Reading a Minibinder Interface on a Cupin Protein

The surface this binder covers mixes a short strand, exposed loops and the C-terminal stretch of its target, a cupin domain-containing protein from a Planctomycetota bacterium. The binder has 65 residues, forming an N-terminal loop and three helices. All structures and binding changes here are computed from modelled interfaces, not measured.

Target sequence: MSSIDPQYQVLVRAPGDSGTSHALGPYRLEPLISRAEQGATTAWRVRIEAGVRTPVSYHARSEELYLVTSGGGRTWLNSVEHPLVPGVFLRLPPGTTHSFEAGPGGLEMLDIHAPGCWPDHDTFFVGGTIP

Starting binder: MEEIYFLEGQIDFMAEMYLENGGDEYLKELEAEFKALPDTPEQEERVKKAVKKMAKEIKAELGLN

At the start, the binder's N-terminal loop runs along target F124 to G127. Helix 1 lies across target L24, R35, P119 and D120, while helices 2 and 3 approach target Y58, A60, R61, H121 and F124. Each mutant is made from, and compared with, the best design so far, initially the starting binder.

1. What does Y5E+E33L do? Binder Y5, in the N-terminal loop, pairs its backbone with target F125 and packs against F125, V126 and G127; E33, in helix 2, hydrogen-bonds to target H121. Prediction: computed binding goes down sharply, and no reliable bound arrangement emerges. Trading an aromatic ring for a charge beside nonpolar residues may be costly, but leucine also cannot make the bond to histidine.

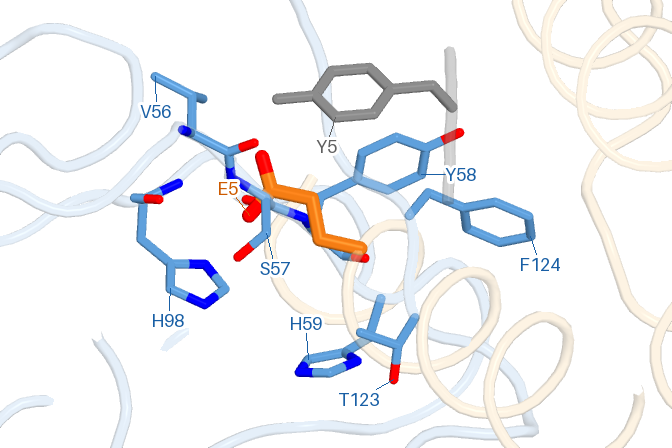
Y5E overlaid on the earlier pose near target Y58, T123 and F124, with the old side chain gray, the new one orange and target residues blue. Here and below, any dashes link polar atoms that lie close in one sampled model; the text goes by what most predictions agree on, which may be fewer bonds.

2. How about E2F+F34M? Binder E2, in the loop, rests on target V126, and F34, in helix 2, sits against target H121 and F124. Prediction: predicted binding is reduced. F2 reaches target I130 and P131 as well as V126, but M34 only grazes target D120 and H121, and binder L37 and P38 leave target A60. Extra contact at the edge probably cannot repay losing a ring against target F124.

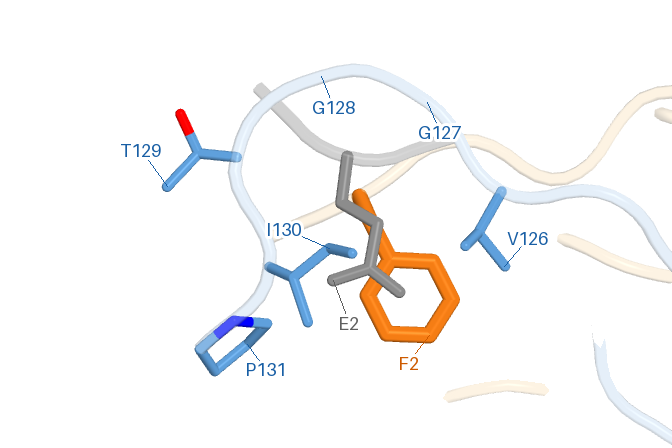
E2F with target V126, I130 and P131.

3. What follows from E2A+F6L+Q43E? Binder E2 touches target V126, the loop's F6 lies on target F124, and Q43, in helix 3, hydrogen-bonds to target Y58. Prediction: the mutant is predicted to weaken binding greatly. E43 keeps its bond, but A2 makes little contact, L6 merely brushes target T123, and binder L37 and P38 pull away from target R61. Thinner packing around target F124 is one plausible cause.

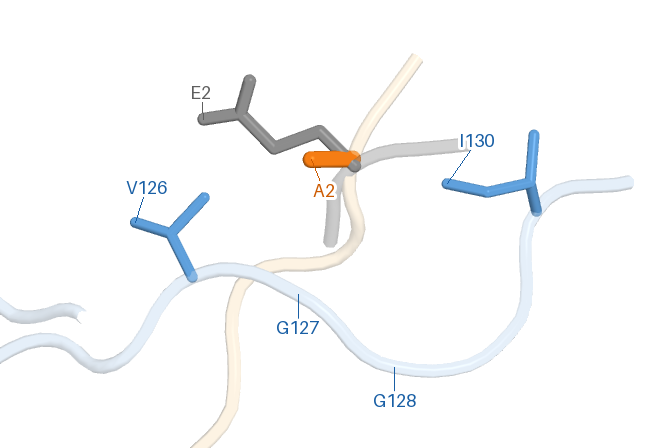
A view of E2A beside target V126 and G127.

4. Where does E2Y+I4V+Q10M lead? Binder E2 meets target V126, and the loop's I4 meets target Y58 and F124. In helix 1, Q10 lies against target L24 and F125 and hydrogen-bonds to the backbone of target P119 and T123. Prediction: predicted affinity falls steeply, with no dependable placement of the binder. Methionine resembles glutamine in size but lacks its amide, so unpaired target backbone groups may contribute.

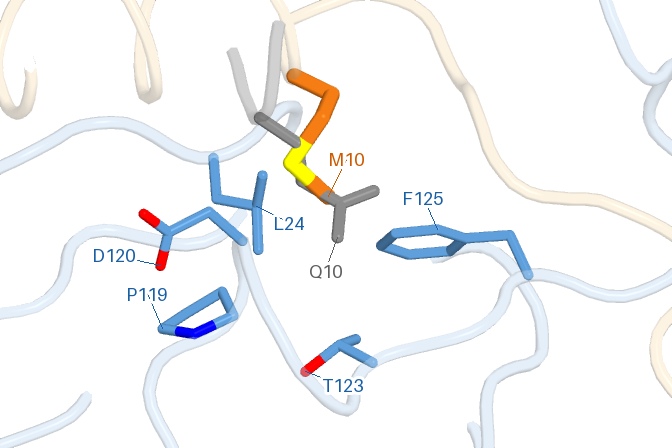
Q10M among target L24, P119, T123 and F125.

5. What is the effect of M1I+L7A? Binder M1 has no consistent contact, while L7, at the loop's end, packs against target L24, P55 and F125. Prediction: this pair is predicted to destabilize the complex severely. I1 stays free, and A7 retains target L24 and F125 but not P55. Binder I4, F6 and L37 also lose contacts, suggesting that a lone methyl group supports this region poorly.

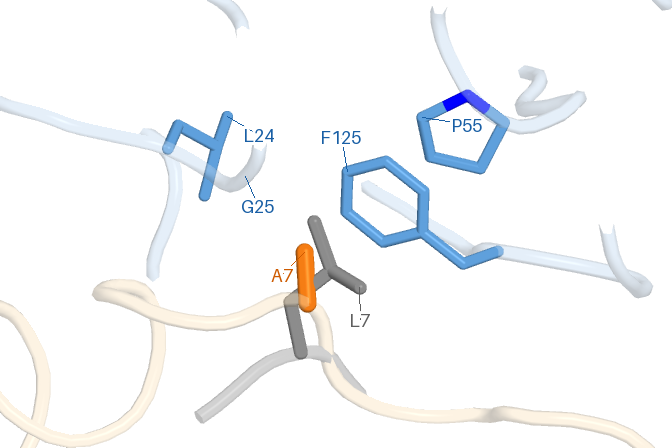
L7A facing target L24, P55 and F125.

6. What happens in helix 1 with G9F+F13I? Binder G9 just skims target A23 and L24, whereas F13 covers target H22, R35, P119 and D120. Prediction: predicted binding is essentially unchanged, and the mutant is not kept. F9 spreads over target H22, A23, L24 and P119, while I13 holds only D120; binder L7, Y26 and L30 each lose a contact. The new ring may roughly compensate for the old one.

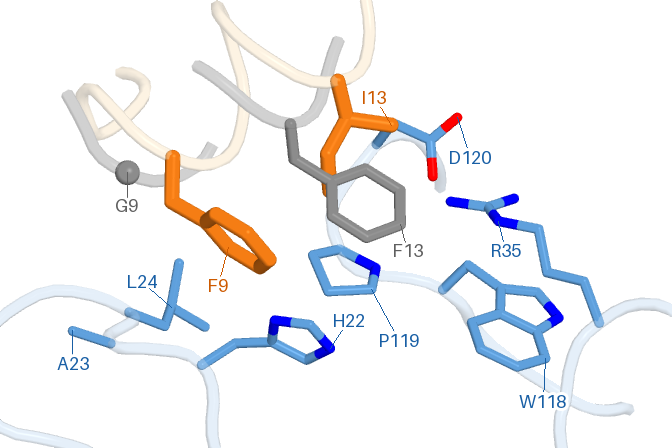
G9F and F13I with target H22, L24, P119 and D120.

7. How does E3Q+L37H+D39F fare? Binder E3 pairs its backbone with target G127. L37, in helix 2, touches target A60, R61, D122 and F124, and D39, in the next loop, scarcely reaches target A60. Prediction: a large drop in computed binding. H37 hydrogen-bonds to target Y58, and both H37 and F39 contact target F124, but binder F34 leaves that ring and Q3 loses the backbone bond. The new contacts seem to displace more useful ones.

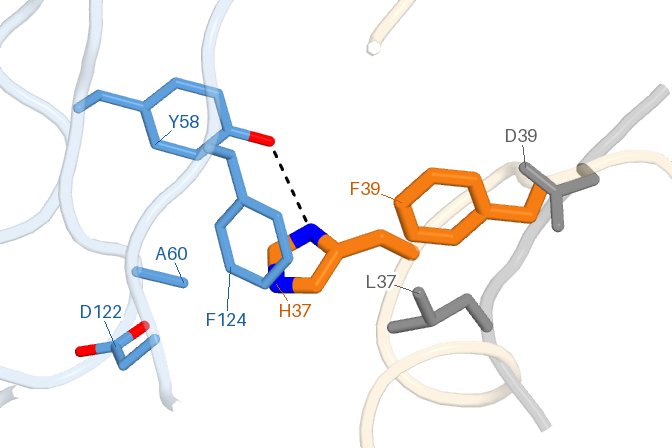
L37H and D39F near target Y58 and F124, with the old binder overlaid on the new pose.

8. What about E33D+F34A+V47F? Binder E33 bonds to target H121, F34 packs against target H121 and F124, and V47, in helix 3, also touches target F124. Prediction: predicted binding is greatly reduced. D33 keeps the histidine bond and adds a salt bridge to target R61, and F47 contacts target A60 and F124, but A34 has no lasting contact. As in mutant 2, gains elsewhere apparently fail to replace the ring at position 34.

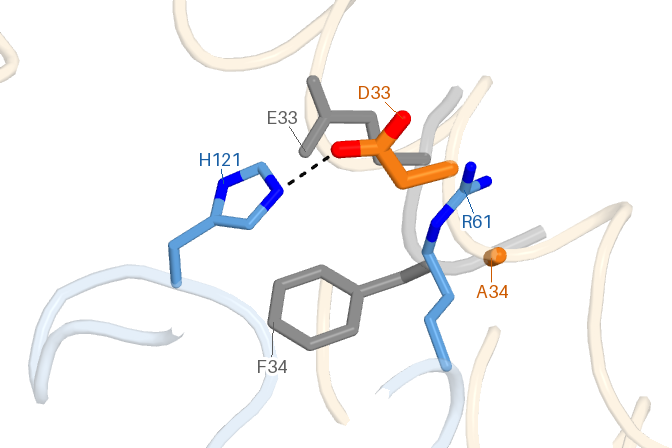
E33D and F34A near target R61 and H121, with the old binder overlaid on the new pose.

9. What comes of E3Q+P38G? Binder E3 makes its backbone bond to target G127, and P38, just after helix 2, rests on target A60 and R61. Prediction: predicted affinity falls a long way, and the binder's position becomes uncertain. Glycine may loosen a turn that proline held rigid, though glutamine at position 3 also accompanied the loss in mutant 7.

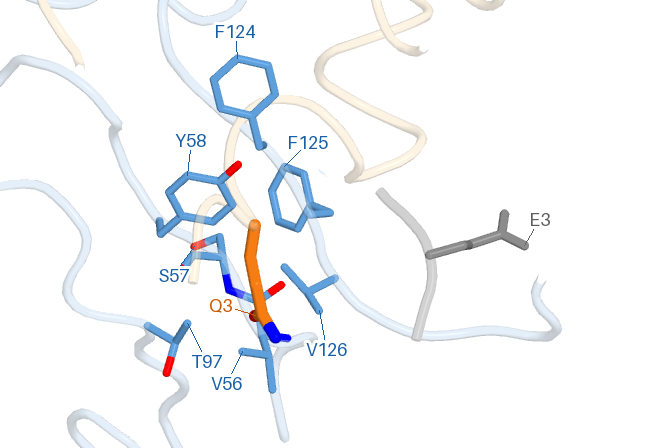
E3Q overlaid on the earlier pose near target Y58, F124 and V126.

10. What does F6L+L30F+E33A bring? Binder F6 lies on target F124, while L30 and E33, in helix 2, both touch target H121, E33 with a hydrogen bond. Prediction: computed binding goes far down, leaving no trustworthy complex to inspect. F6L recurs from mutant 3, hinting that the ring matters, but crowding by F30 or the lost bond could also contribute.

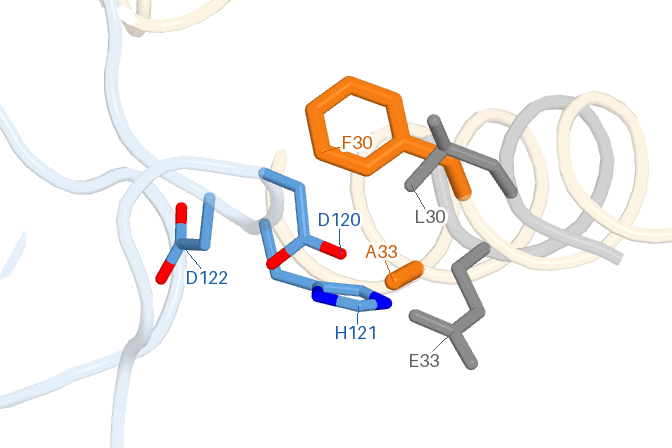
L30F and E33A overlaid on the earlier pose beside target D120, H121 and D122.

11. What do the charge reversals E3K+E29K do? Binder E3 bonds to target G127 through its backbone, and E29, in helix 2, has no regular target contact. Prediction: predicted binding is improved, and both substitutions are carried forward. K3 keeps the bond, and K29 stays off the interface. Binder Q10, F13 and F34 gain target P119, W118 and D120, respectively, while binder L30, E33 and L37 loosen some contacts. The contacts offer no direct explanation, though making the binder less negative may suit target D120 and D122.

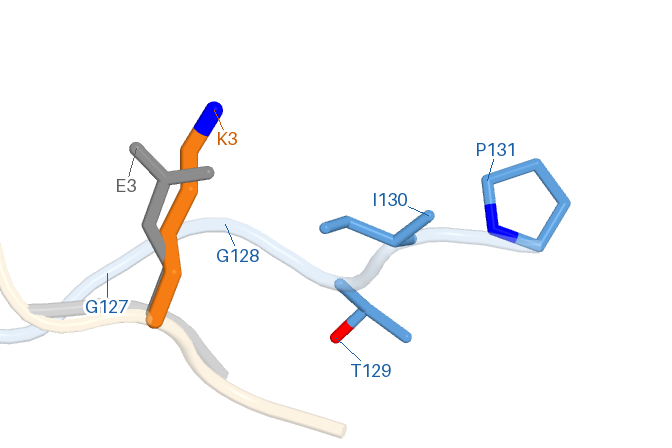
E3K alongside target G127, G128 and T129.

12. How does the best design so far respond to M1V+K3Q+M17Q? Binder M1 now pairs its backbone with target I130, K3 does so with target G127, and M17, in helix 1, lightly touches target R35 and D120. Prediction: the mutant is predicted to destabilize the complex strongly, and no credible pose is found. Backbone bonds need no particular side chain, so the cause is unclear, although glutamine at position 3 appears again.

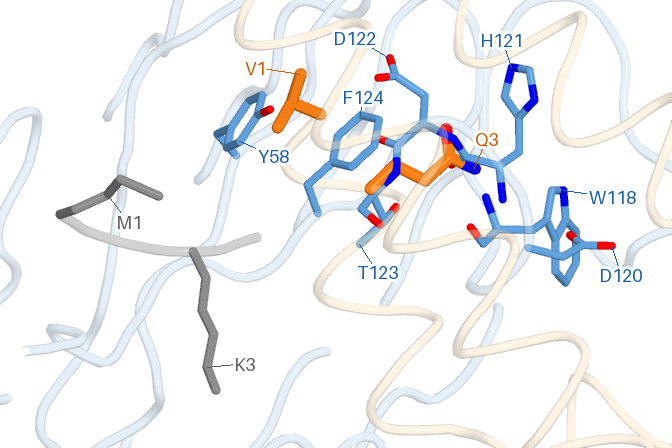
M1V and K3Q overlaid on the earlier pose near target Y58, H121 and F124.

13. What results from K3E+L7S+Q10F? Binder K3 pairs with target G127, L7 contacts target L24, P55 and F125, and Q10 bonds to the backbone of target P119 and T123. Prediction: predicted affinity falls heavily, without a settled binding position. Serine is small and polar for a greasy patch, and phenylalanine cannot supply glutamine's hydrogen bonds; either could be responsible.

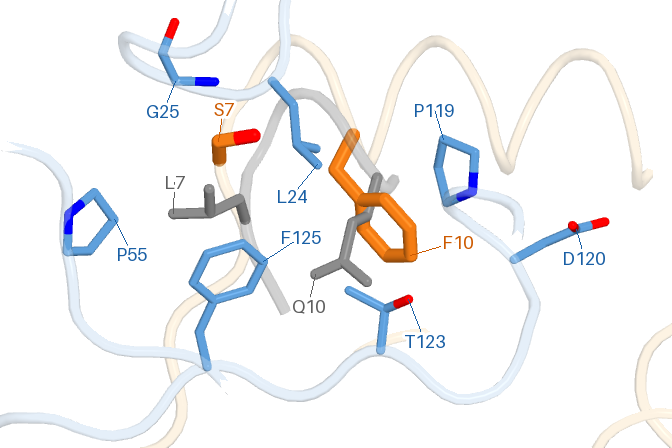
L7S and Q10F overlaid on the earlier pose among target L24, P119, T123 and F125.

14. And K3E+Q10L+F13L? Binder K3 bonds to the backbone of target G127, Q10 to that of target P119 and T123, and F13 lies across target R35, W118, P119 and D120. Prediction: these substitutions are predicted to weaken binding drastically, and the pose is unreliable. Leucine removes the amide at position 10 and the broad ring at 13, this time with no F9 to compensate.

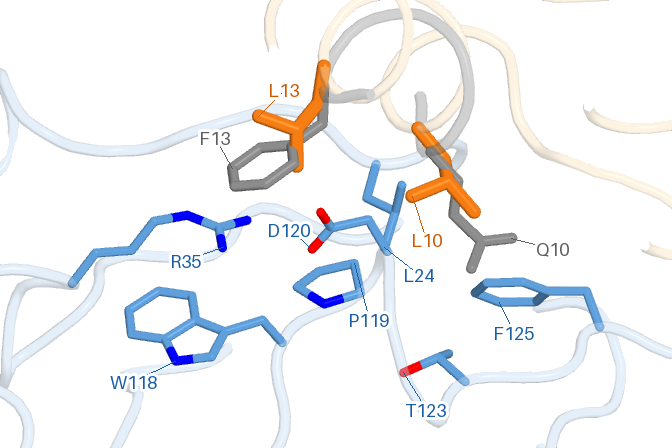
Q10L and F13L with target R35, W118, P119 and T123.

15. What might Y5N+Q10L+E33Y do? Binder Y5 packs against target F125 and V126, Q10 bonds to target P119 and T123, and E33 now only brushes target H121. Prediction: predicted binding is much reduced, again with no convincing arrangement. The mutant makes position 5 small and polar and position 10 nonpolar, probably mismatching both sites, though their shares cannot be separated.

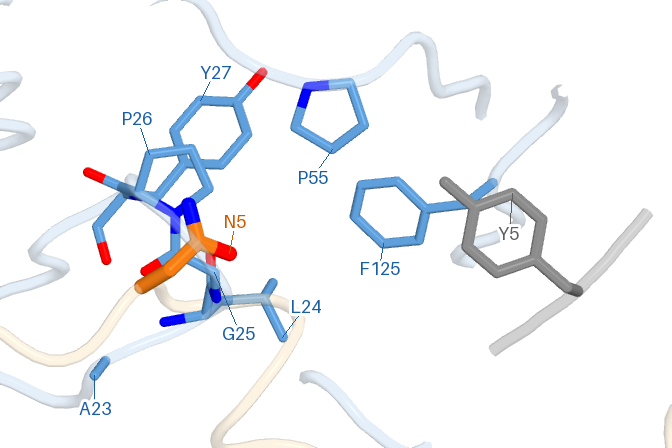
Y5N overlaid on the earlier pose near target L24, P55 and F125.

16. How does the loop take E2N+K3E+L7V? Binder E2 rests on target V126, K3 pairs with target G127, and L7 touches target L24, P55 and F125. Prediction: predicted affinity rises, and this becomes the best design so far. N2 shifts to target G128, E3 keeps the backbone bond, and V7 holds target L24 and F125; binder P38 leaves target R61. Valine loses target P55 just as alanine did, so that contact looks dispensable. Its branched side chain may suit the extended loop, but no substitution can be credited alone.

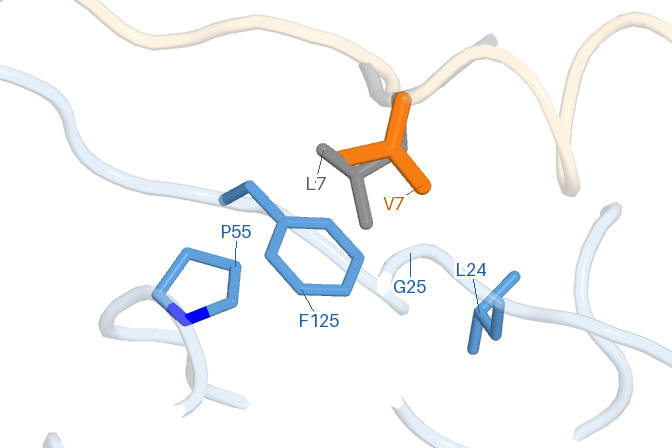
L7V next to target L24, P55 and F125.

17. What is the outcome of F13E+Y26N+V47P? Binder F13 covers target H22, R35, W118, P119 and D120; Y26, in helix 2, hydrogen-bonds to target D120; and V47 touches target F124. Prediction: computed binding goes down dramatically, and the binder cannot be placed with confidence. Glutamate may be repelled by target D120, asparagine may be too short to reach it, and proline may disrupt helix 3.

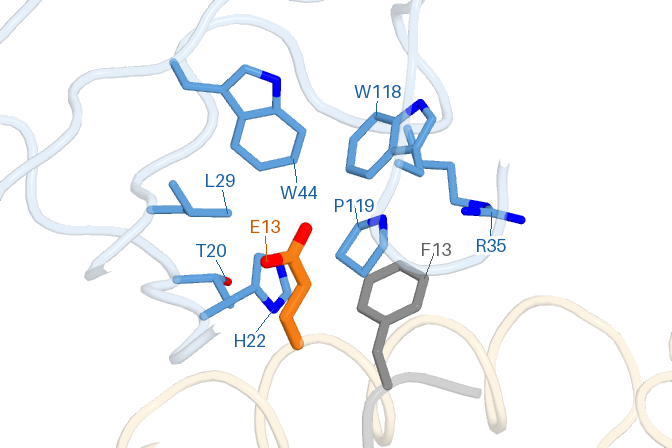
F13E overlaid on the earlier pose near target H22, R35, W118 and P119.

The best design overall is mutant 16, which differs from the start by E2N+L7V+E29K, position 3 having returned to glutamate. Its predicted binding is greatly improved over the start, and its interface is modelled with confidence.

Final binder: MNEIYFVEGQIDFMAEMYLENGGDEYLKKLEAEFKALPDTPEQEERVKKAVKKMAKEIKAELGLN

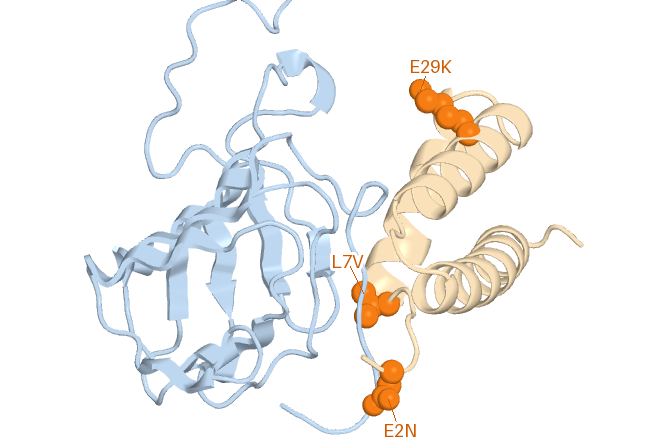
The whole final complex, with the target pale blue, the binder pale orange and side chains that differ from the start as orange spheres.

What does this target want? Every mutant combined substitutions, so the lessons are inferences. The predictions favor a loop whose backbone pairs with target G127 and F125 through binder positions 3 and 5, with glutamate or lysine at 3 and an aromatic ring at 5. They favor nonpolar cover for target F124 from binder I4, F6, F34, L37 and V47, and valine or leucine at 7 against target L24 and F125. In helix 1, they favor glutamine at 10, bonding to the target backbone, and a ring at 13 over target P119, or perhaps at 9 instead. Binder Y26 supplies a hydrogen bond to target D120.

The predictions argue against nonpolar replacements for binder Q10, alanine or serine at 7, glutamine at 3, and giving up the rings at 5, 6 or 34. Added edge contacts or a new salt bridge did not rescue predicted binding when packing on target F124 was disturbed.